# Refining a minibinder against TnpV

The target was the TnpV protein from Eubacteriales, possibly a single domain of it.

Target sequence: MTVDNFLEFFNFNNSIQSYEKINYDGTKIPKYALEEVIDEPGNKEYNYYSYNFKTGNYNMRRLYWNEGIFTHYLYHQKRDELQEMLNDGSLYKTIMQQVIDTDKKIDDTVKKLENSNNDIQLAKRNNDIEKYKKLLNNLRLIVREDVYKNMVFV

Starting binder: MKEETKKKVEEFMKELADMPQHEQYDKLKEFYEKIKDESEEEKQAVANYLYDEGYSFGAGYIAEQLDE

Structure prediction before any mutation:
């Protein structure tokens, strides 16, 4: 994304910028920036921008799905922490790592609880694939909600 | 993109089916090691391909490696 396109389209009214600025042809532009694109039930989307000194353009990365959820929490509930990660350029890597750690915790927890769930094990032994998948999906939804409450919304 | 690299990324994308995101990430890291020594232009082309195919997490991962 060119700097001119960034300046035209970036939502300055619903965003956060790094404290560090770049002098671009007499205009101060942020080294890093984040804008909220969508905040709706079940859909949180952000654009993350980093200035690329090699090209003179912004690299833009869209944060949605799980990344959007983590970003939304930081953006609305943990502004100071978000600002620090934005300033030092660690925000995108931190979000990606949090998504992966959370997904692994969900998956490990589901596997553990599946092994001790009598209904799931009975469906598995009976080769009732449809019931097994349905019960497993329900378990995963419960575990995901609990893991998000304890690992993400802290 | 080189034909060899295109074959590698297409094979990689097939491996991702029906696995959780943290396992897809392990496969992504393995895949990146196969192309790590390619030019920045080739790696950027791979990131663009992954983005266009709907694997934005993988595209972002490769883009971060190029920014380092």
């Amino acid at each position: 994304m060119t700097v001119d396109n960034f300046l035209e389209f970036f939502n300055f009214n619903n965003s956060i910028q790094s404290y560090e600025k770049i002098n671009y042809d007499g205009t101060k532009i942020p080294k890093y920036a984040l804008e909220e694109v969508i905040d709706e039930p079940g859909n949180k989307e952000y654009n993350y921008y980093s200035y690329n000194f090699k090209t003179g353009n912004y690299n833009m990365r869209r944060l949605y799905w799980n990344e959007g959820i983590f970003t939304h929490y930081l953006y609305h509930q943990k502004r100071d922490e978000l600002q620090e990660m934005l300033n030092d350029g660690s925000l995108y890597k931190t979000i990606m790592q949090q998504v992966i750690d959370t997904d692994k915790k969900i998956d490990d927890t589901v596997k553990k609880l599946e092994n001790s769930n009598n209904d799931i094990q009975l469906a598995k032994r009976n080769n009732d694939i449809e019931k097994y998948k349905k019960l497993l999906n329900n378990l995963r939804l419960i575990v995901r909600e609990d893991v998000y409450k304890n690992m993400v919304f802290v | 993109m080189k034909e060899e690299t295109k074959k590698k990324v297409e094979e990689f994308m097939k491996e991702l089916a029906d696995m959780p995101q943290h396992e897809q990430y392990d496969k992504l890291k393995e895949f990146y090691e196969k192309i790590k020594d390619e030019s920045e232009e080739e790696k950027q082309a791979v990131a663009n391909y992954l983005y266009d195919e709907g694997y934005s997490f993988g595209a972002g991962y490769i883009a971060e490696q190029l920014d380092e």

Every structure and binding outcome here is a prediction drawn from a modeled interface, not a measurement.

## 1. E23K and D67K

With E23K and D67K, computed binding went down sharply. The binder's Glu23, in helix 2, had formed a salt bridge with target Lys111. Its Asp67, in helix 4, had bridged to target Arg61 and hydrogen-bonded to target Asn59. Both swaps put like charges together, which may explain why the variant had no reliable placement on the target.

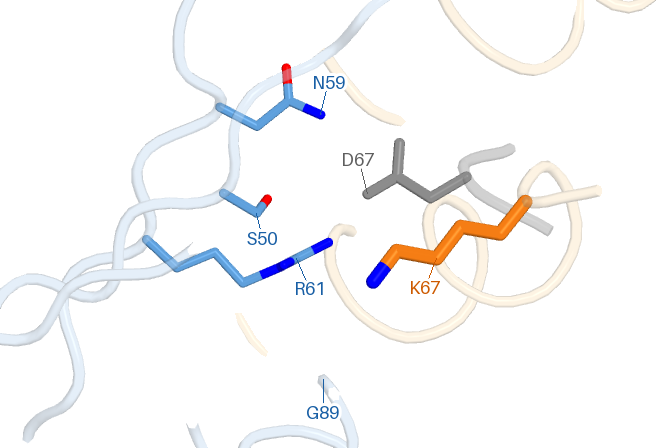
D67K, with the old side chain in gray, the new one in orange, and target residues including Asn59 and Arg61 in blue. The close-ups each come from a single predicted structure, whose polar contacts are dashed; the discussion ignores those that don't recur across predictions.

## 2. F57Y and E68L

The variant carrying F57Y and E68L ranked far below the starting design. In helix 4, binder Phe57 had rested against target Glu67, Met96 and Ile100, while the binder's terminal Glu68 had paired with target Lys93. Burying a hydroxyl or losing that pair could have been costly, but the new complex was too uncertain to tell.

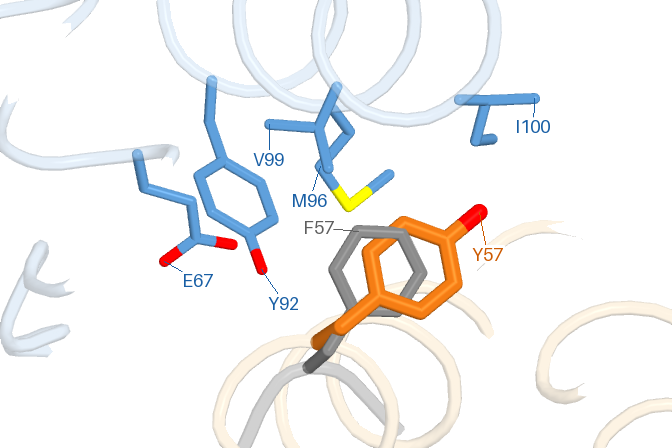
F57Y beside target Glu67, Met96 and Ile100.

## 3. E23D and E40Q

Together, E23D and E40Q were expected to hurt. The binder's shorter Asp23 lost the bridge to target Lys111 yet stayed near the negative charge of target Asp107. In helix 3, neutral Gln40 only grazed target Lys54, formerly a salt-bridge partner. Binder Pro20 also lost contact with target Asp107, and a new contact between binder Gln21 and target Ile100 apparently did not compensate.

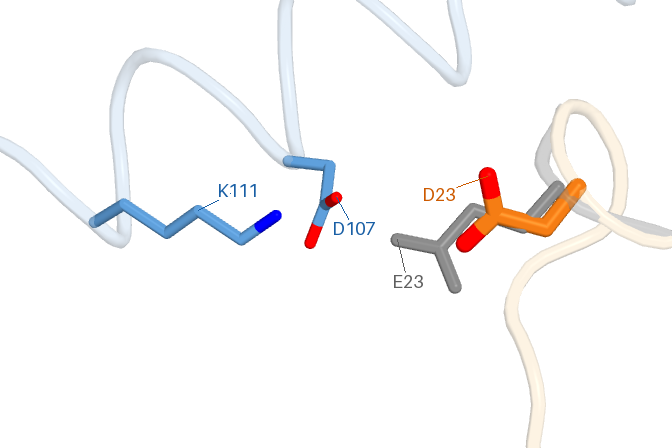
E23D with target Asp107 and Lys111.

## 4. G60V and Y61W

G60V and Y61W, both in helix 4, made a much poorer predicted binder, with no dependable bound structure. Binder Gly60 had lightly brushed target Arg61 and Tyr92, and binder Tyr61 had leaned on target Met96. The added bulk may have crowded the helix off this surface.

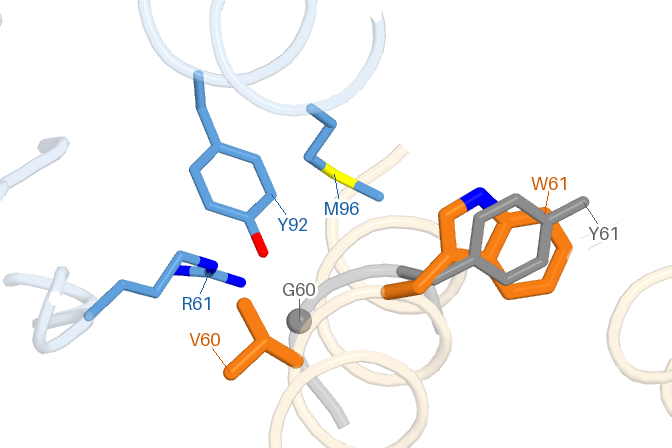
G60V and Y61W near target Arg61, Tyr92 and Met96.

## 5. H22G and F57Y

Pairing H22G with F57Y sent computed binding far down. Binder His22, in helix 2, had nestled against target Asp103, Lys104 and Asp107, hydrogen-bonding to Asp103 through backbone and also to Asp107. Glycine removes the ring and tends to loosen helices, though its effect could not be separated from that of the tyrosine.

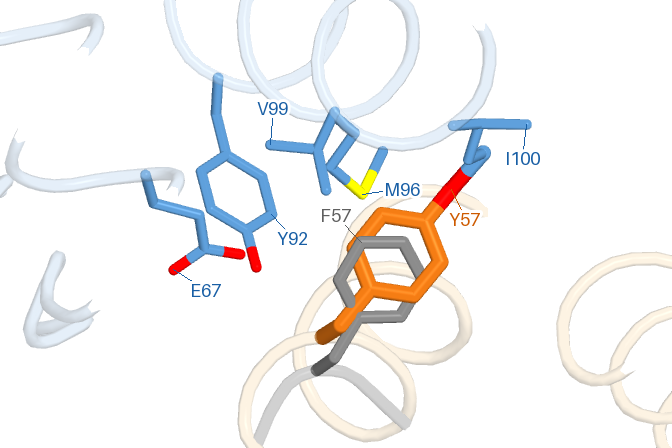
F57Y among target Glu67, Tyr92, Met96, Val99 and Ile100.

## 6. F57Q and E68K

F57Q with E68K ranked far lower than the starting design. Glutamine replaced the binder ring that had covered target Met96 and Ile100, and lysine reversed the charge facing target Lys93. Either mismatch could account for the drop.

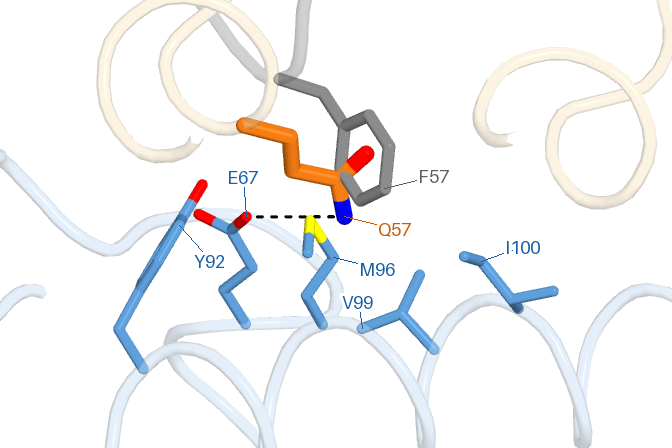
F57Q near target Met96 and Ile100.

## 7. P20I, H22Q and E68D

The triple swap P20I, H22Q and E68D was expected to hurt badly. It removed the binder's loop proline and histidine ring, both of which had touched target Asp107, and shortened the acid reaching toward target Lys93. No trustworthy arrangement emerged to show which mattered.

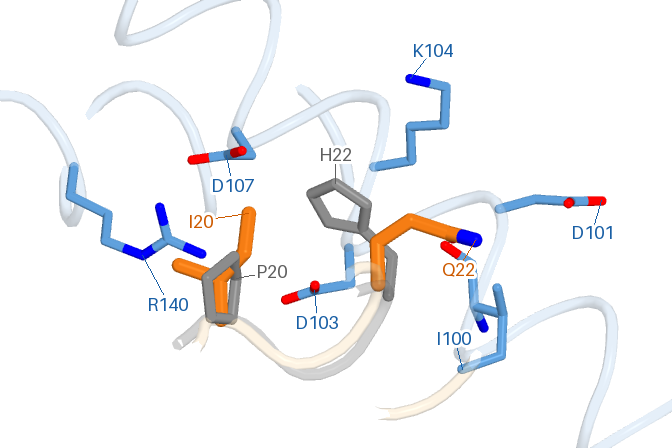
H22Q and P20I, overlaid on the earlier design's pose, near target Asp103, Lys104 and Asp107.

## 8. H22Y and E40D

After H22Y and E40D, computed binding fell steeply. Tyrosine may have been too large for the histidine's place against target Asp103, Lys104 and Asp107, and aspartate may have been too short to reach target Lys54.

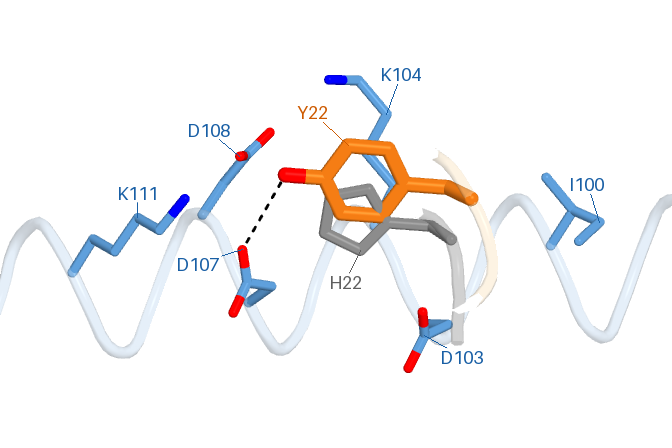
H22Y beside target Asp103, Lys104 and Asp107.

## 9. H22W and F57R

H22W and F57R gave a far poorer predicted binder. Tryptophan brought a bulky ring to the histidine's polar site, while arginine brought a charge to the nonpolar patch at target Met96 and Ile100. Any attraction to nearby target Glu67 was apparently not enough.

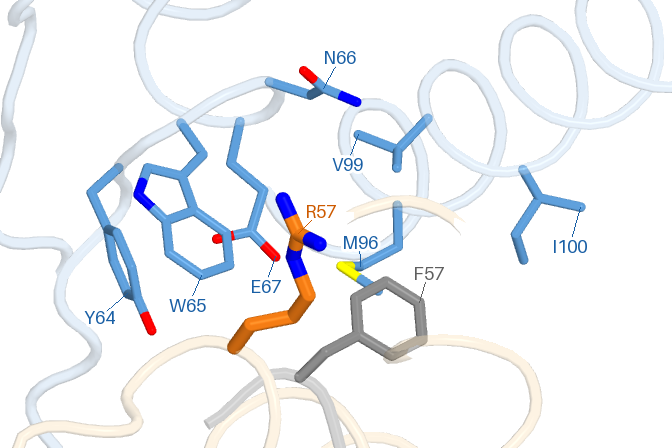
F57R with target Glu67, Met96 and Ile100.

## 10. H22F and F57L

The combination of H22F and F57L ranked far lower. Phenylalanine's ring cannot hydrogen-bond to target Asp107, and leucine, though hydrophobic, offers target Met96 and Ile100 a different shape. Keeping the broad chemical class seemed insufficient at one or both sites. The starting sequence remained the working design.

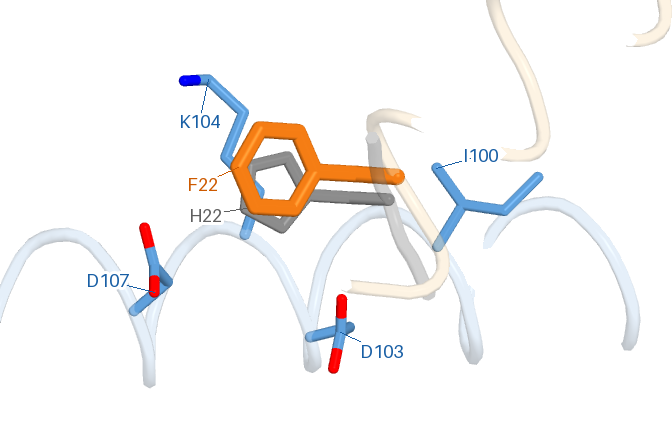
H22F near target Ile100, Asp103, Lys104 and Asp107.

## 11. E40S and E64R

E40S and E64R were expected to hurt greatly. Binder Glu40 had paired with target Lys54, and binder Glu64, in helix 4, had bridged to target Arg61 while touching target Tyr92. Removing both acids, and setting arginine against arginine, probably spoiled the charge match.

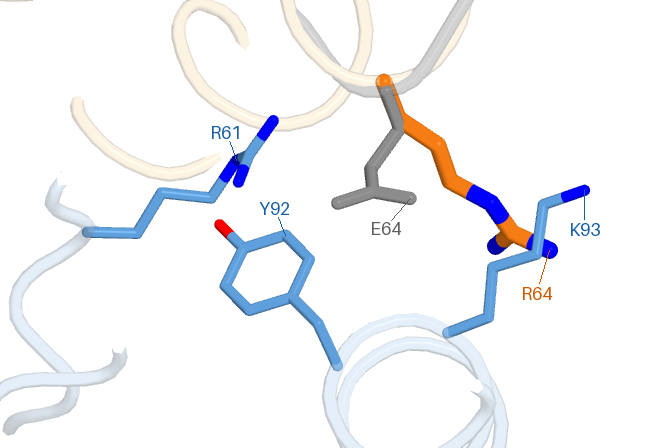
E64R, overlaid on the earlier design's pose, with target Arg61, Tyr92 and Lys93.

## 12. A47H and Y51L

With A47H and Y51L, computed binding went up, and this variant became the working design. Neither helix 3 position had held a steady target contact. Now binder His47 hydrogen-bonded to the backbone of target Met60, and binder Leu51 lay against target Arg62, on the same strand.

Elsewhere, binder Tyr25, Ser56 and Ala63 gained contacts with target Met96, Arg62 and Arg61, respectively. Binder Pro20 and His22 lost their packing against target Asp107, and binder Ser56 lost its hydrogen bond to target Tyr64. The broader hold on the strand plausibly outweighed those losses.

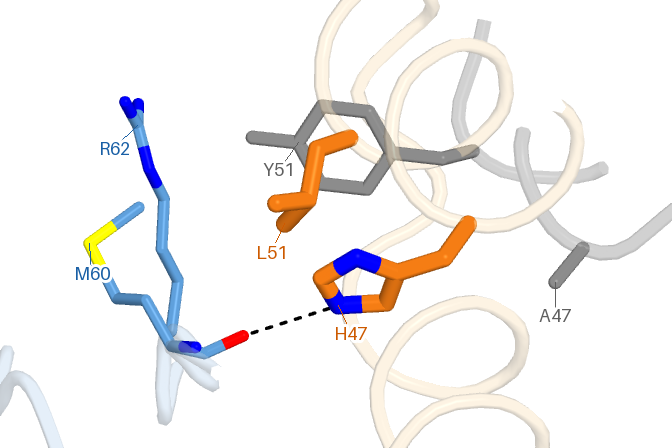
Y51L and A47H beside target Met60 and Arg62.

## 13. P20N, A59S and E68Q

P20N, A59S and E68Q together ranked higher than the working design and were carried forward. Binder Asn20 only skimmed target Asp103 and Asp107, as proline had, and now target Arg140 too. Binder Ser59, in helix 4, made no steady contact, and Gln68 traded the bridge to target Lys93 for a faint touch on target Lys54.

The swapped residues' contacts did not explain the gain, although binder Gln44 acquired a hydrogen bond to target Asn59. The terminal salt bridge appeared dispensable here.

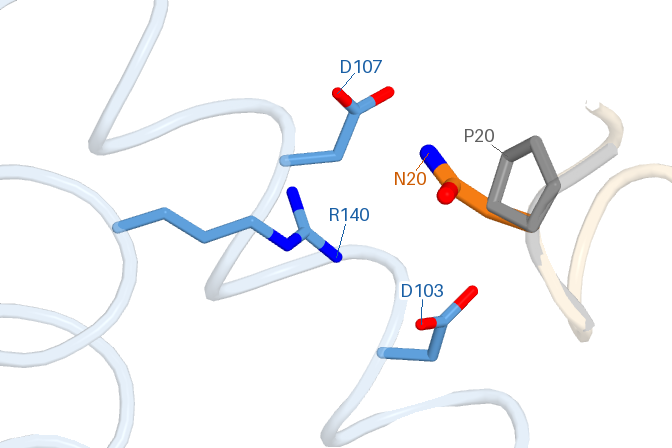
P20N with target Asp103, Asp107 and Arg140.

## 14. Q21L and E23K

Q21L and E23K left computed binding about level and were not kept. In helix 2, binder Leu21 lost glutamine's hydrogen bond to target Asn66 but retained its contacts with target Val99 and Asp103. Binder Glu23 by now had no bridge to target Lys111, and lysine removed its repulsion from target Asp107 without finding a partner. The effects may have cancelled. This also hinted that D67K was the costlier swap in the first variant, though the backgrounds differed.

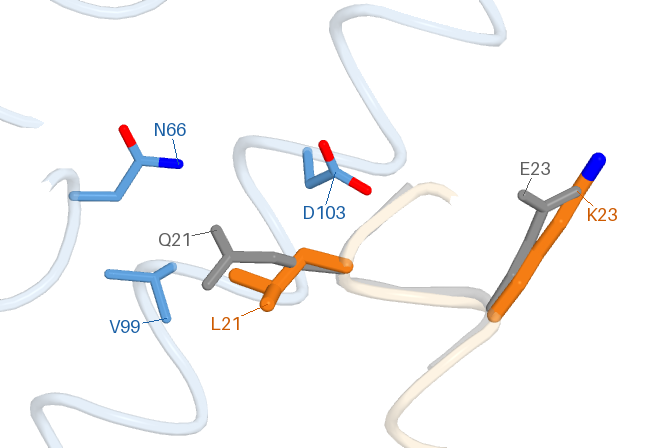
Q21L and E23K with target Asn66, Val99 and Asp103.

## 15. N48K and Y61F

N48K and Y61F produced a better predicted binder, which became the working design. Binder position 48, in helix 3, had no lasting target contact before or after. Binder Phe61 met target Met96 as tyrosine had, and binder Gln44 gained a contact with target Thr55. Shedding the hydroxyl may have suited the nonpolar methionine, but neither swap was tested alone.

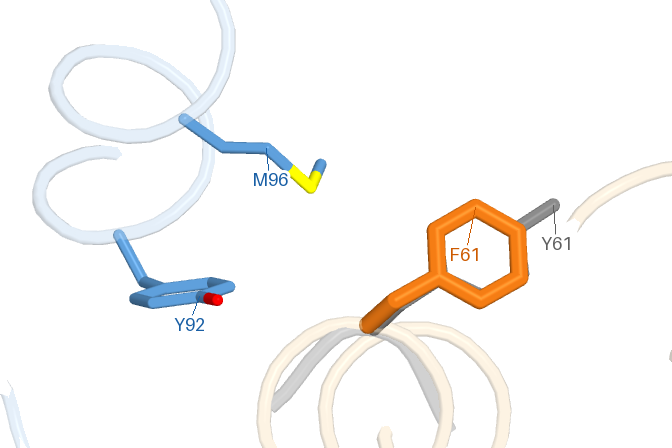
Y61F beside target Tyr92 and Met96.

## 16. Y25H and G58A

The variant with Y25H and G58A ranked about the same, so the working design stood. In helix 2, binder His25 kept tyrosine's contact with target Ile100 but lost target Met96. Binder position 58, in helix 4, had no steady target contact either way. The smaller ring seemed tolerable in this pairing.

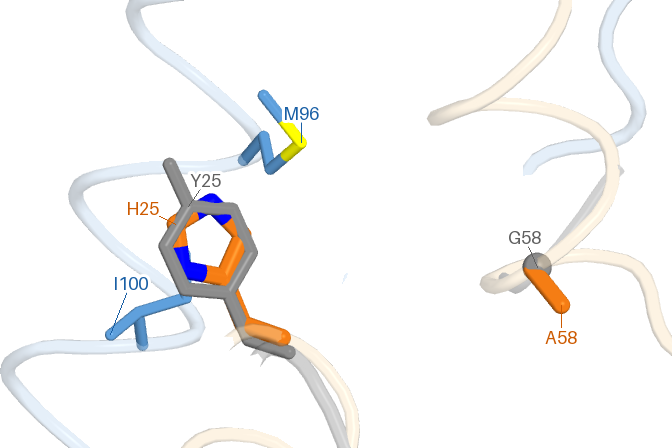
Y25H and G58A with target Met96 and Ile100.

## 17. L51W and D67W

L51W and D67W drove computed binding far down. Binder Leu51 had fitted against target Met60 and Arg62, while binder Asp67 had hydrogen-bonded to target Ser50 and Asn59 and bridged to target Arg61. Two large rings may have crowded these strands and broken that polar network.

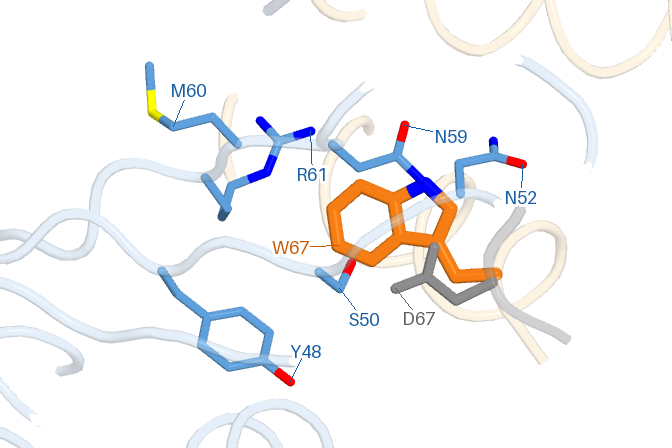
D67W among target Ser50, Asn59 and Arg61.

## 18. L51M and D67S

L51M with D67S ranked far below the working design and yielded no convincing complex. Methionine stayed hydrophobic beside target Met60, whereas serine gave up the charge facing target Arg61. Losing binder Asp67 was the likelier cause, consistent with every variant that replaced it, although none isolated it.

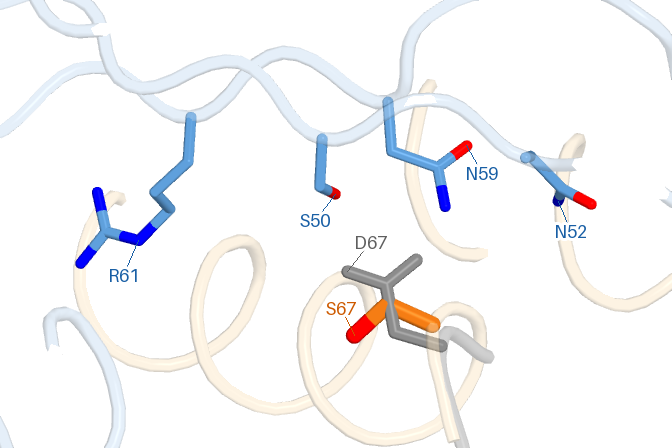
D67S near target Ser50, Asn52, Asn59 and Arg61.

## The final design

Variant 15 was the best overall and a far better predicted binder than the start. It carried P20N, A47H, N48K, Y51L, A59S, Y61F and E68Q.

Final sequence: MKEETKKKVEEFMKELADMNQHEQYDKLKEFYEKIKDESEEEKQAVHKYLLDEGYSFGSGFIAEQLDQ

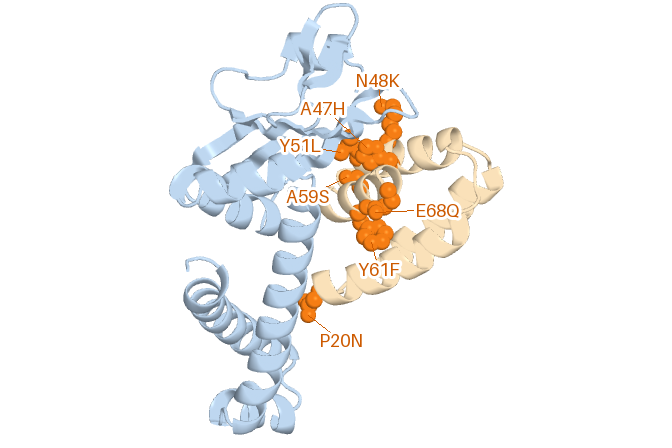
The final complex, with the target in pale blue, the binder in pale orange, and side chains that differ from the start as orange spheres.

## What this target wants

The predictions favored acids at binder positions 64 and 67 around target Arg61, and at 40 opposite target Lys54. Along the target's strand, they favored hydrogen-bonding side chains at binder 44 and 47, facing target Asn59 and the Met60 backbone, with leucine at binder 51 against target Met60 and Arg62.

The target's helical patch at Met96 and Ile100 was covered by aromatic rings: binder Tyr25, Phe57 and Phe61. Further along, the polar binder residues Asn20, Gln21 and His22 supplied hydrogen bonds around target Asp103 and Asp107 in the final model.

The predictions disfavored every variant that replaced binder His22, Glu40, Phe57 or Asp67, as well as those that reversed the charge at 64 or enlarged 60 and 61 together. Because swaps always came in groups, these cautions rest on combinations. Binder positions 21, 23, 25 and 68 appeared more forgiving.